Nanobody variants against the KH-like domain of GTPase Der

A binder for this site must cover leucine, proline and tyrosine side chains while accommodating the arginines and glutamates that lie among them. Burying nonpolar surface is generally favorable, but burying a charge without a partner is costly. The target is the KH-like domain of the GTPase Der from Leptothrix cholodnii, and the binder is a nanobody (VHH). All structures and binding outcomes here are computed, and none comes from a measurement.

Target sequence: RKLPTPQLTRLLLEAVEYQQPKRAGAVRPKLRYAHQGGQNPPIIVIHGNAVEHVTEVYKRYLEARFREHFKLVGTPMRIELRASH

Starting nanobody: EVQLVESGGGVVQPGGSLRLSCAASGFTYGPIYMYWYRQAAGIERELIARILSERFTKYVDSVKGRFTISRDNSENTMYLQMNSLRAEDTGLYYCAAELIDEDEYPIKEYWGQGTLVTVSS

In silico complex, binder last:
Amino acid sequence: RKLPTPQLTRLLLEAVEYQQPKRAGAVRPKLRYAHQGGQNPPIIVIHGNAVEHVTEVYKRYLEARFREHFKLVGTPMRIELRASH
Amino acid sequence: EVQLVESGGGVVQPGGSLRLSCAASGFTYGPIYMYWYRQAAGIERELIARILSERFTKYVDSVKGRFTISRDNSENTMYLQMNSLRAEDTGLYYCAAELIDEDEYPIKEYWGQGTLVTVSS
Repeated sequence: RKLPTPQLTRLLLEAVEYQQPKRAGAVRPKLRYAHQGGQNPPIIVIHGNAVEHVTEVYKRYLEARFREHFKLVGTPMRIELRASH
Repeated sequence: EVQLVESGGGVVQPGGSLRLSCAASGFTYGPIYMYWYRQAAGIERELIARILSERFTKYVDSVKGRFTISRDNSENTMYLQMNSLRAEDTGLYYCAAELIDEDEYPIKEYWGQGTLVTVSS
């Protein structure tokens, strides 16, 4: 199943606006956009800055929002974070 | 092709109101973030407001309480309601938007041509 990049990115940015990731010292991770990286299971690739500081709790928060929107209840889904330059 | 068209600028007295519009077209999926910028003569362009949705807006301090950004979710039209206008609000007001192509990275910024607001006696 293909998940459109504009939809994924809009959902990501809405999730971040609702609840931002925690600061790590003077730095706060910035999540910029999302696209699909795989289908079985669905892999959502999120690009951003300082992504190594995103907590596992926050990743699960994002997973829950994507799973709910795309009605993937009971379907495994993975999120990968990648640093943007 | 993506186009952003501003309208609603004009001449108004101090204390008056204007409503600016920005109509966005030429895309499959609508803009994600939309912005209002302004540029006074001799000053660099400054961000004054941004919107993701009606629940998620942000303003610079100089316009808080006077300007309201809003967006028609069924249409890709953004508005700026400007109340209690002051002489220092005079400038060229630009609409900007961030879009993502469904099939391609990256986020692209698009700009309108600007609409002039003049606040004078």

Residues are numbered sequentially along each chain, without an antibody numbering scheme. The helical part of the target site includes Thr5, Pro6, Thr9, Arg10, Leu13, Glu14, Glu17 and Tyr18, while its strands carry Arg32, Tyr33, His35 and His47. In the starting model, the binder's CDR1 and CDR2 loops lie against the helical part, and CDR3 reaches from there to the strands. Each variant is made from the best design so far and compared with it.

1. I32Q changes a CDR1 isoleucine that rests against target Thr9. The mutation seems to enhance predicted affinity and is carried forward. Gln32 lies against target Thr9, Arg10 and Leu13, and forms hydrogen bonds with Arg10 and the backbone of Pro6. Binder Leu52 trades its backbone hydrogen bond to target Arg10 for a packing contact, and binder Tyr29 loses touch with target Pro4. Glutamine probably suits this mixed surface because its methylene groups can pack while its amide reaches polar partners.

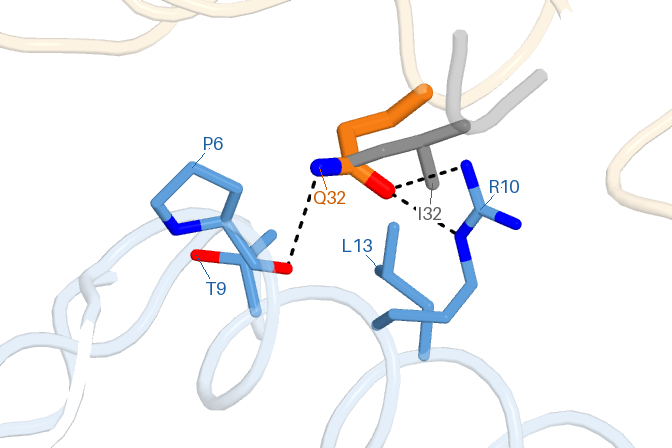
I32Q is shown with target Pro6, Thr9, Arg10 and Leu13, with the old side chain in gray, the new one in orange and target residues in blue. Each close-up shows one of several predicted models, with close polar atoms joined by dashes; the discussion ignores those that don't recur across predictions.

2. Y29F removes the hydroxyl from a CDR1 tyrosine that sits against target Pro6. The variant's predicted binding falls far below that of the best design so far. No reliable bound arrangement emerges, and Tyr29 stays. Phenylalanine keeps the ring, so the contact with the proline does not explain the loss. The hydroxyl may help position the loop.

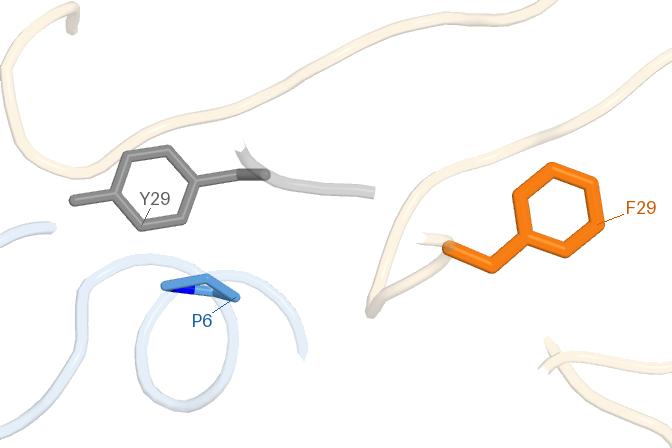
Y29F is shown with target Pro6, the variant laid onto the earlier design's pose.

3. E104Q neutralizes a CDR3 glutamate that has no consistent contact with the target. Carrying E104Q, the binder is expected to attach about as firmly as before, and the mutation is not kept. Gln104 also finds no regular partner, which suggests that this charge matters little to the interface.

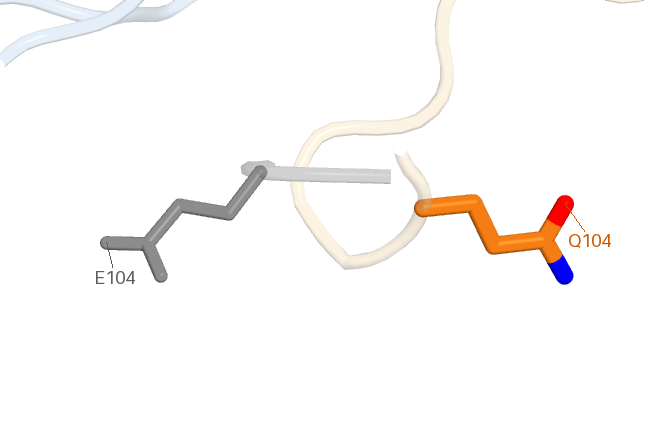
E104Q is shown with the old binder laid onto the new pose and no target residue near enough to draw.

4. I107L moves the branch point of a CDR3 side chain that leans on target Tyr33. The mutation seems to leave modelled affinity intact, so Ile107 stays. Leu107 only grazes target Arg32 and Tyr33. In this version of the loop, neither isomer appears to have an advantage.

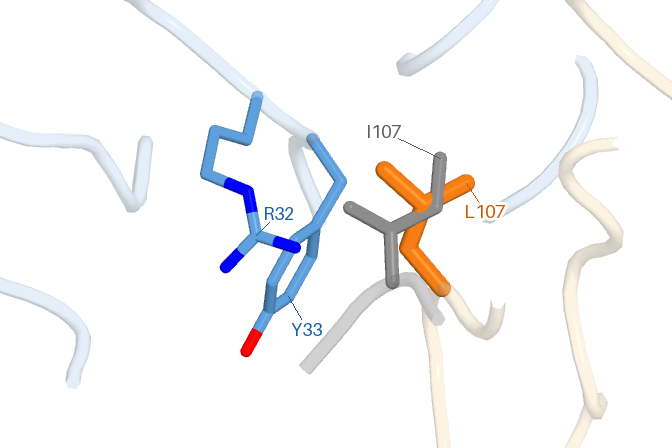
I107L is shown beside target Arg32 and Tyr33.

5. D103E lengthens an acidic CDR3 side chain that makes no lasting contact with the target. The variant's computed binding parallels that of the best design so far, and Asp103 is retained. Glu103 does not engage the target either, so the extra methylene apparently brings no useful partner within reach.

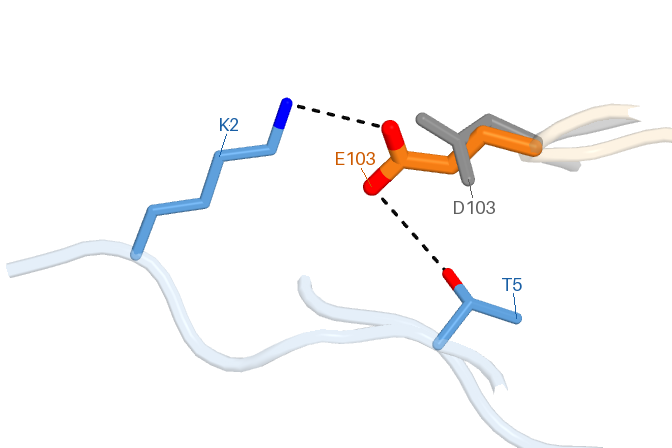
D103E is shown with target Lys2 and Thr5.

6. Y33N puts a small amide in place of the binder's CDR1 tyrosine that covers target Leu13 and forms a hydrogen bond with target Glu17. With Y33N, the binder is predicted to attach far less firmly, and the mutation is dropped. The variant cannot be placed on the target with confidence. Asparagine can donate a hydrogen bond, but it is probably too short to reach the glutamate and offers little surface to the leucine.

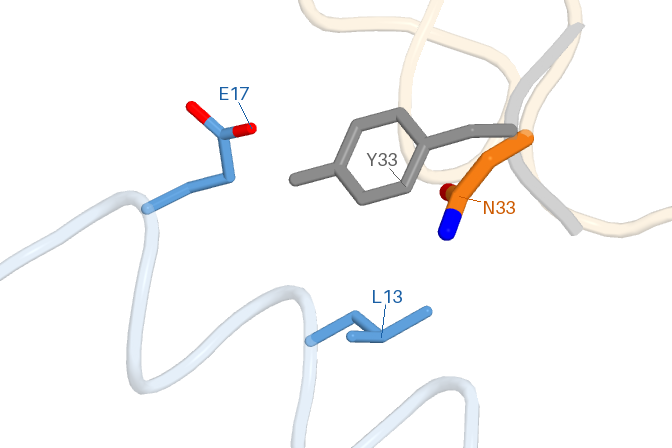
Y33N is shown with target Leu13 and Glu17, the variant superimposed on the earlier design's pose.

7. Y33K replaces the same binder tyrosine, the partner of target Leu13 and Glu17, with a long, positively charged side chain. The mutation seems to diminish predicted affinity greatly, and the tyrosine stays. Again the bound position is uncertain. Lysine could in principle pair with the glutamate, but a flexible chain is likely a poor substitute for a rigid ring over the leucine.

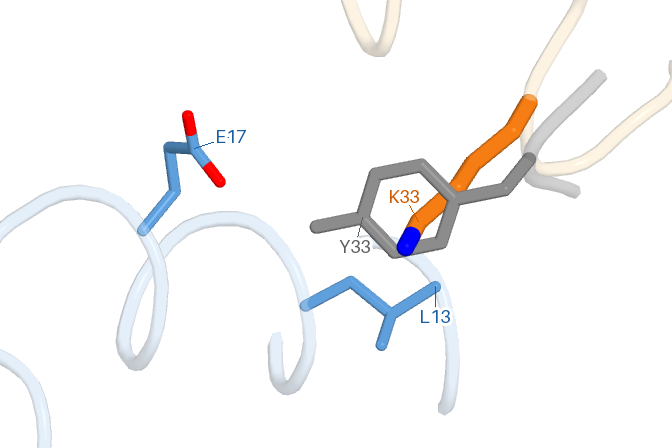
Y33K is shown beside target Leu13 and Glu17.

8. S53R enlarges a CDR2 serine that only brushes target Glu14. In predicted binding, the variant underperforms the best design so far and is set aside. Arg53 settles against target Arg10, bringing like charges together. Binder Pro31 and Gln32 lose their hydrogen bonds to that arginine, and Gln32 also loses contact with target Thr9. Repulsion and crowding around Arg10 plausibly disturb the hold of CDR1.

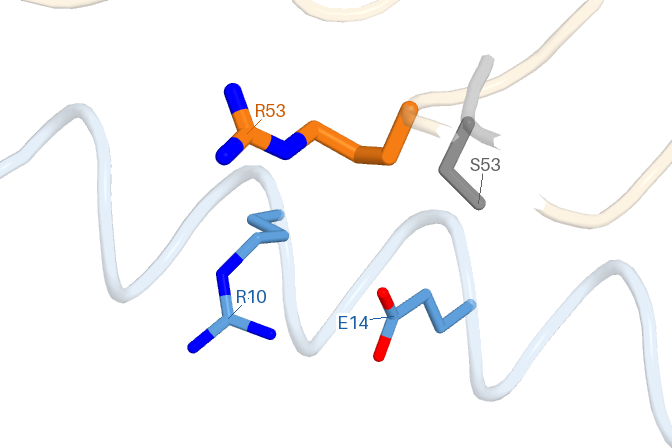
S53R is shown with target Arg10 and Glu14.

9. P31D introduces an acid at a CDR1 proline whose backbone forms a hydrogen bond with target Arg10. Carrying P31D, the binder is expected to attach much less firmly, so Pro31 remains. The model gives no dependable complex. Although aspartate complements arginine in charge, the proline ring may be needed to hold the backbone in a shape that accepts the hydrogen bond.

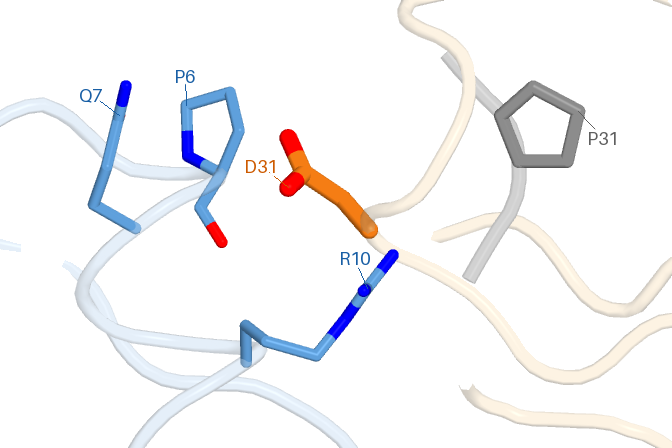
P31D is shown with target Pro6, Gln7 and Arg10, the variant laid onto the earlier design's pose.

10. L52N substitutes a polar side chain of similar size for the CDR2 leucine nestled among target Arg10, Leu13 and Glu14. The mutation seems to cut computed affinity sharply and is not kept. No well-defined binding mode is found. The leucine probably covers the target's Leu13 and the hydrocarbon stems of its charged neighbors, a surface that an amide would match poorly.

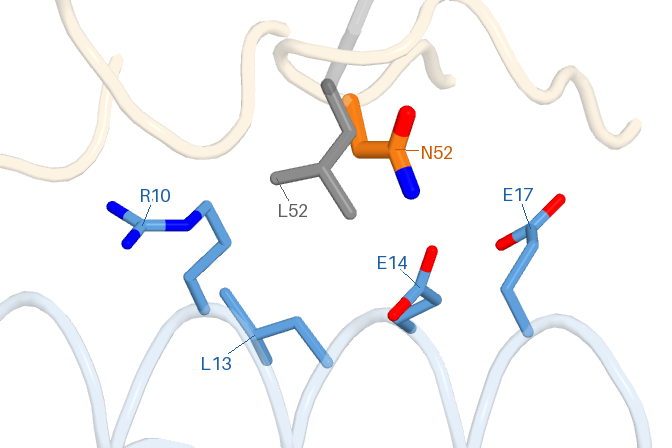
L52N is shown among target Arg10, Leu13, Glu14 and Glu17.

11. L52V places a shorter nonpolar side chain at the same position, where leucine meets target Arg10, Leu13 and Glu14. The variant's predicted binding lags far behind that of the best design so far, and Leu52 stays. Its placement on the target is also unresolved. Together with L52N, this suggests that the position needs leucine's reach and shape as well as its nonpolar character.

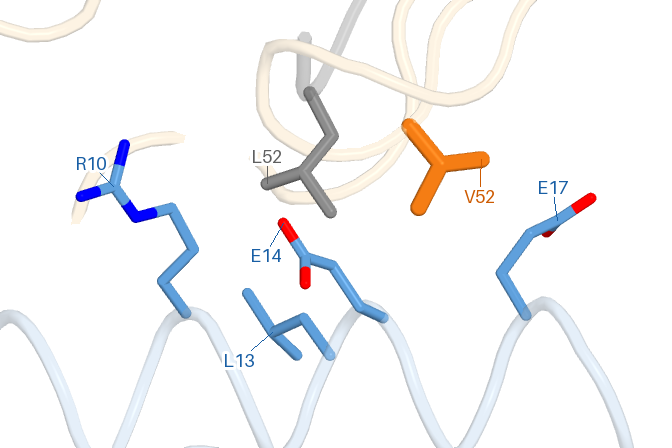
L52V is shown with target Arg10, Leu13, Glu14 and Glu17.

12. E104D shortens the CDR3 glutamate that has no regular partner on the target, while preserving its charge. With E104D, the binder is predicted to attach with roughly equal firmness, and Glu104 is retained. Asp104 likewise makes no persistent contact. As with E104Q, the likely reason is that this position lies outside the interface.

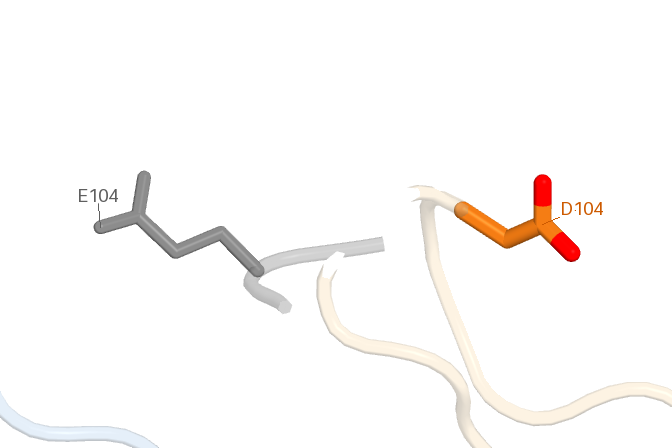
E104D is shown with the old binder superimposed on the new pose and no target residue within drawing range.

13. Y33W puts a larger aromatic group where the binder's tyrosine contacts target Leu13 and hydrogen-bonds to Glu17. The mutation seems to diminish modelled affinity, though less severely than Y33N or Y33K, and is dropped. Trp33 rests against target Glu17 without the hydrogen bond or the Leu13 contact. Binder Ser53 gains a hydrogen bond to target Glu14, while binder Arg55 loses one to target Tyr18. An aromatic ring appears to preserve part of the fit, but of the residues tried, only tyrosine is seen to serve both the leucine and the glutamate.

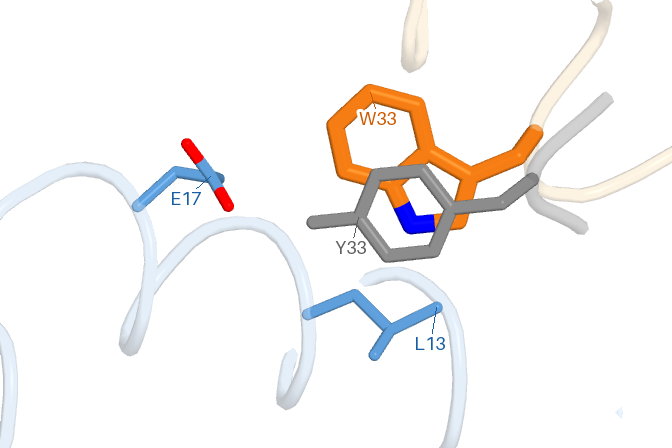
Y33W is shown next to target Leu13 and Glu17.

14. P106M replaces a CDR3 proline that lightly touches target Tyr33. In predicted binding, the variant far outperforms the best design so far, and P106M is carried forward with I32Q. Met106 itself still only skims that tyrosine, and the new contacts arise elsewhere. Binder Glu98 forms a salt bridge with target Arg32, binder Ile100 meets target Tyr33, and binder Glu102 hydrogen-bonds to target Thr5. Binder Gln32 loses its bond to the backbone of target Pro6. Removing proline's backbone constraint may let CDR3 settle against the strands, though whether methionine in particular matters is untested.

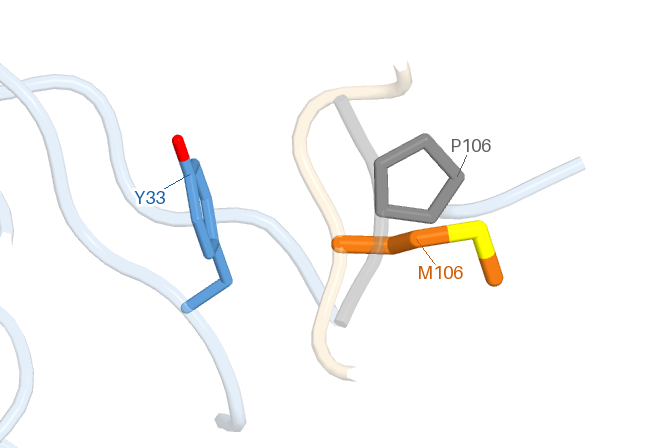
P106M is shown beside target Tyr33.

15. I107L is now made next to Met106, in a loop where Ile107 has only glancing contact with target Thr9, Leu13, Arg32 and Tyr33. Carrying I107L, the binder is expected to attach more firmly, and the mutation is kept. Leu107 packs against target Leu13 and Arg32, and binder Gln32 regains its hydrogen bond to the backbone of target Pro6. Binder Ile100 loses contact with target Thr9, and binder Glu102 loses its bond to target Thr5. The same mutation is neutral in variant 4, so P106M probably positions the loop where leucine's shape becomes useful.

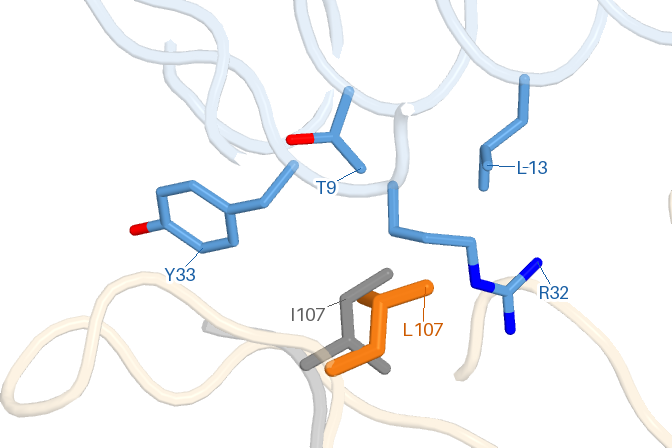
I107L is shown with target Thr9, Leu13, Arg32 and Tyr33.

16. R55Y exchanges a CDR2 arginine that lies along target Tyr18 and forms a hydrogen bond with it. The mutation seems to leave predicted affinity about the same and is not adopted. Tyr55 has no sustained contact with the target, which suggests that the arginine's interactions contribute little overall.

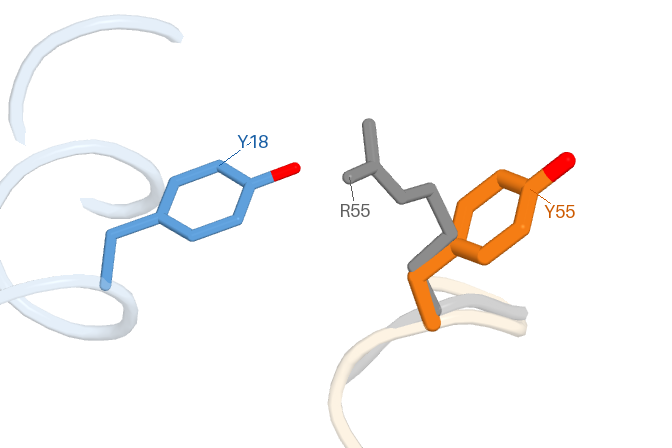
R55Y is shown beside target Tyr18.

The best design overall is variant 15, which carries I32Q+P106M+I107L. Its predicted binding is far better than that of the starting nanobody, and its interface is modelled with confidence.

Final nanobody: EVQLVESGGGVVQPGGSLRLSCAASGFTYGPQYMYWYRQAAGIERELIARILSERFTKYVDSVKGRFTISRDNSENTMYLQMNSLRAEDTGLYYCAAELIDEDEYMLKEYWGQGTLVTVSS

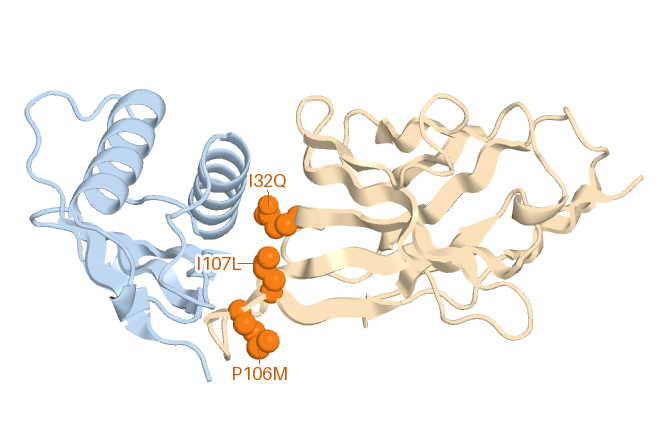
The whole final complex is shown with the target in pale blue, the binder in pale orange and the side chains of I32Q+P106M+I107L as orange spheres.

On the helical part of this target, the predictions favor close nonpolar packing around Leu13 with well-placed hydrogen bonds alongside. The binder does best with glutamine at position 32 to engage target Pro6 and Arg10, tyrosine at 33 to span target Leu13 and Glu17, and leucine at 52 to fit among target Arg10, Leu13 and Glu14. Binder Tyr29 and Pro31 also appear important, though each is tested by a single substitution. The final model further pairs binder Arg50 with target Glu17 and framework Glu75 with target Arg10, and lays binder Phe56 against target Glu14, Glu17 and Tyr18, but no variant tests these positions.

Toward the strands, the predictions favor methionine over proline at binder position 106, combined with leucine at 107 against target Leu13 and Arg32. In that arrangement, binder Glu98 pairs with target Arg32, binder Ile100 contacts target Tyr33, and binder Tyr105 covers target Tyr33, His35 and His47. The mutations tried at binder positions 55, 103 and 104 make little computed difference. The predictions disfavor a bulky positive charge at 53 beside target Arg10, a shorter or polar side chain at 52, and the loss of the binder's Tyr29 hydroxyl, Pro31 or Tyr33, even where the replacement offers a charge complementary to the target.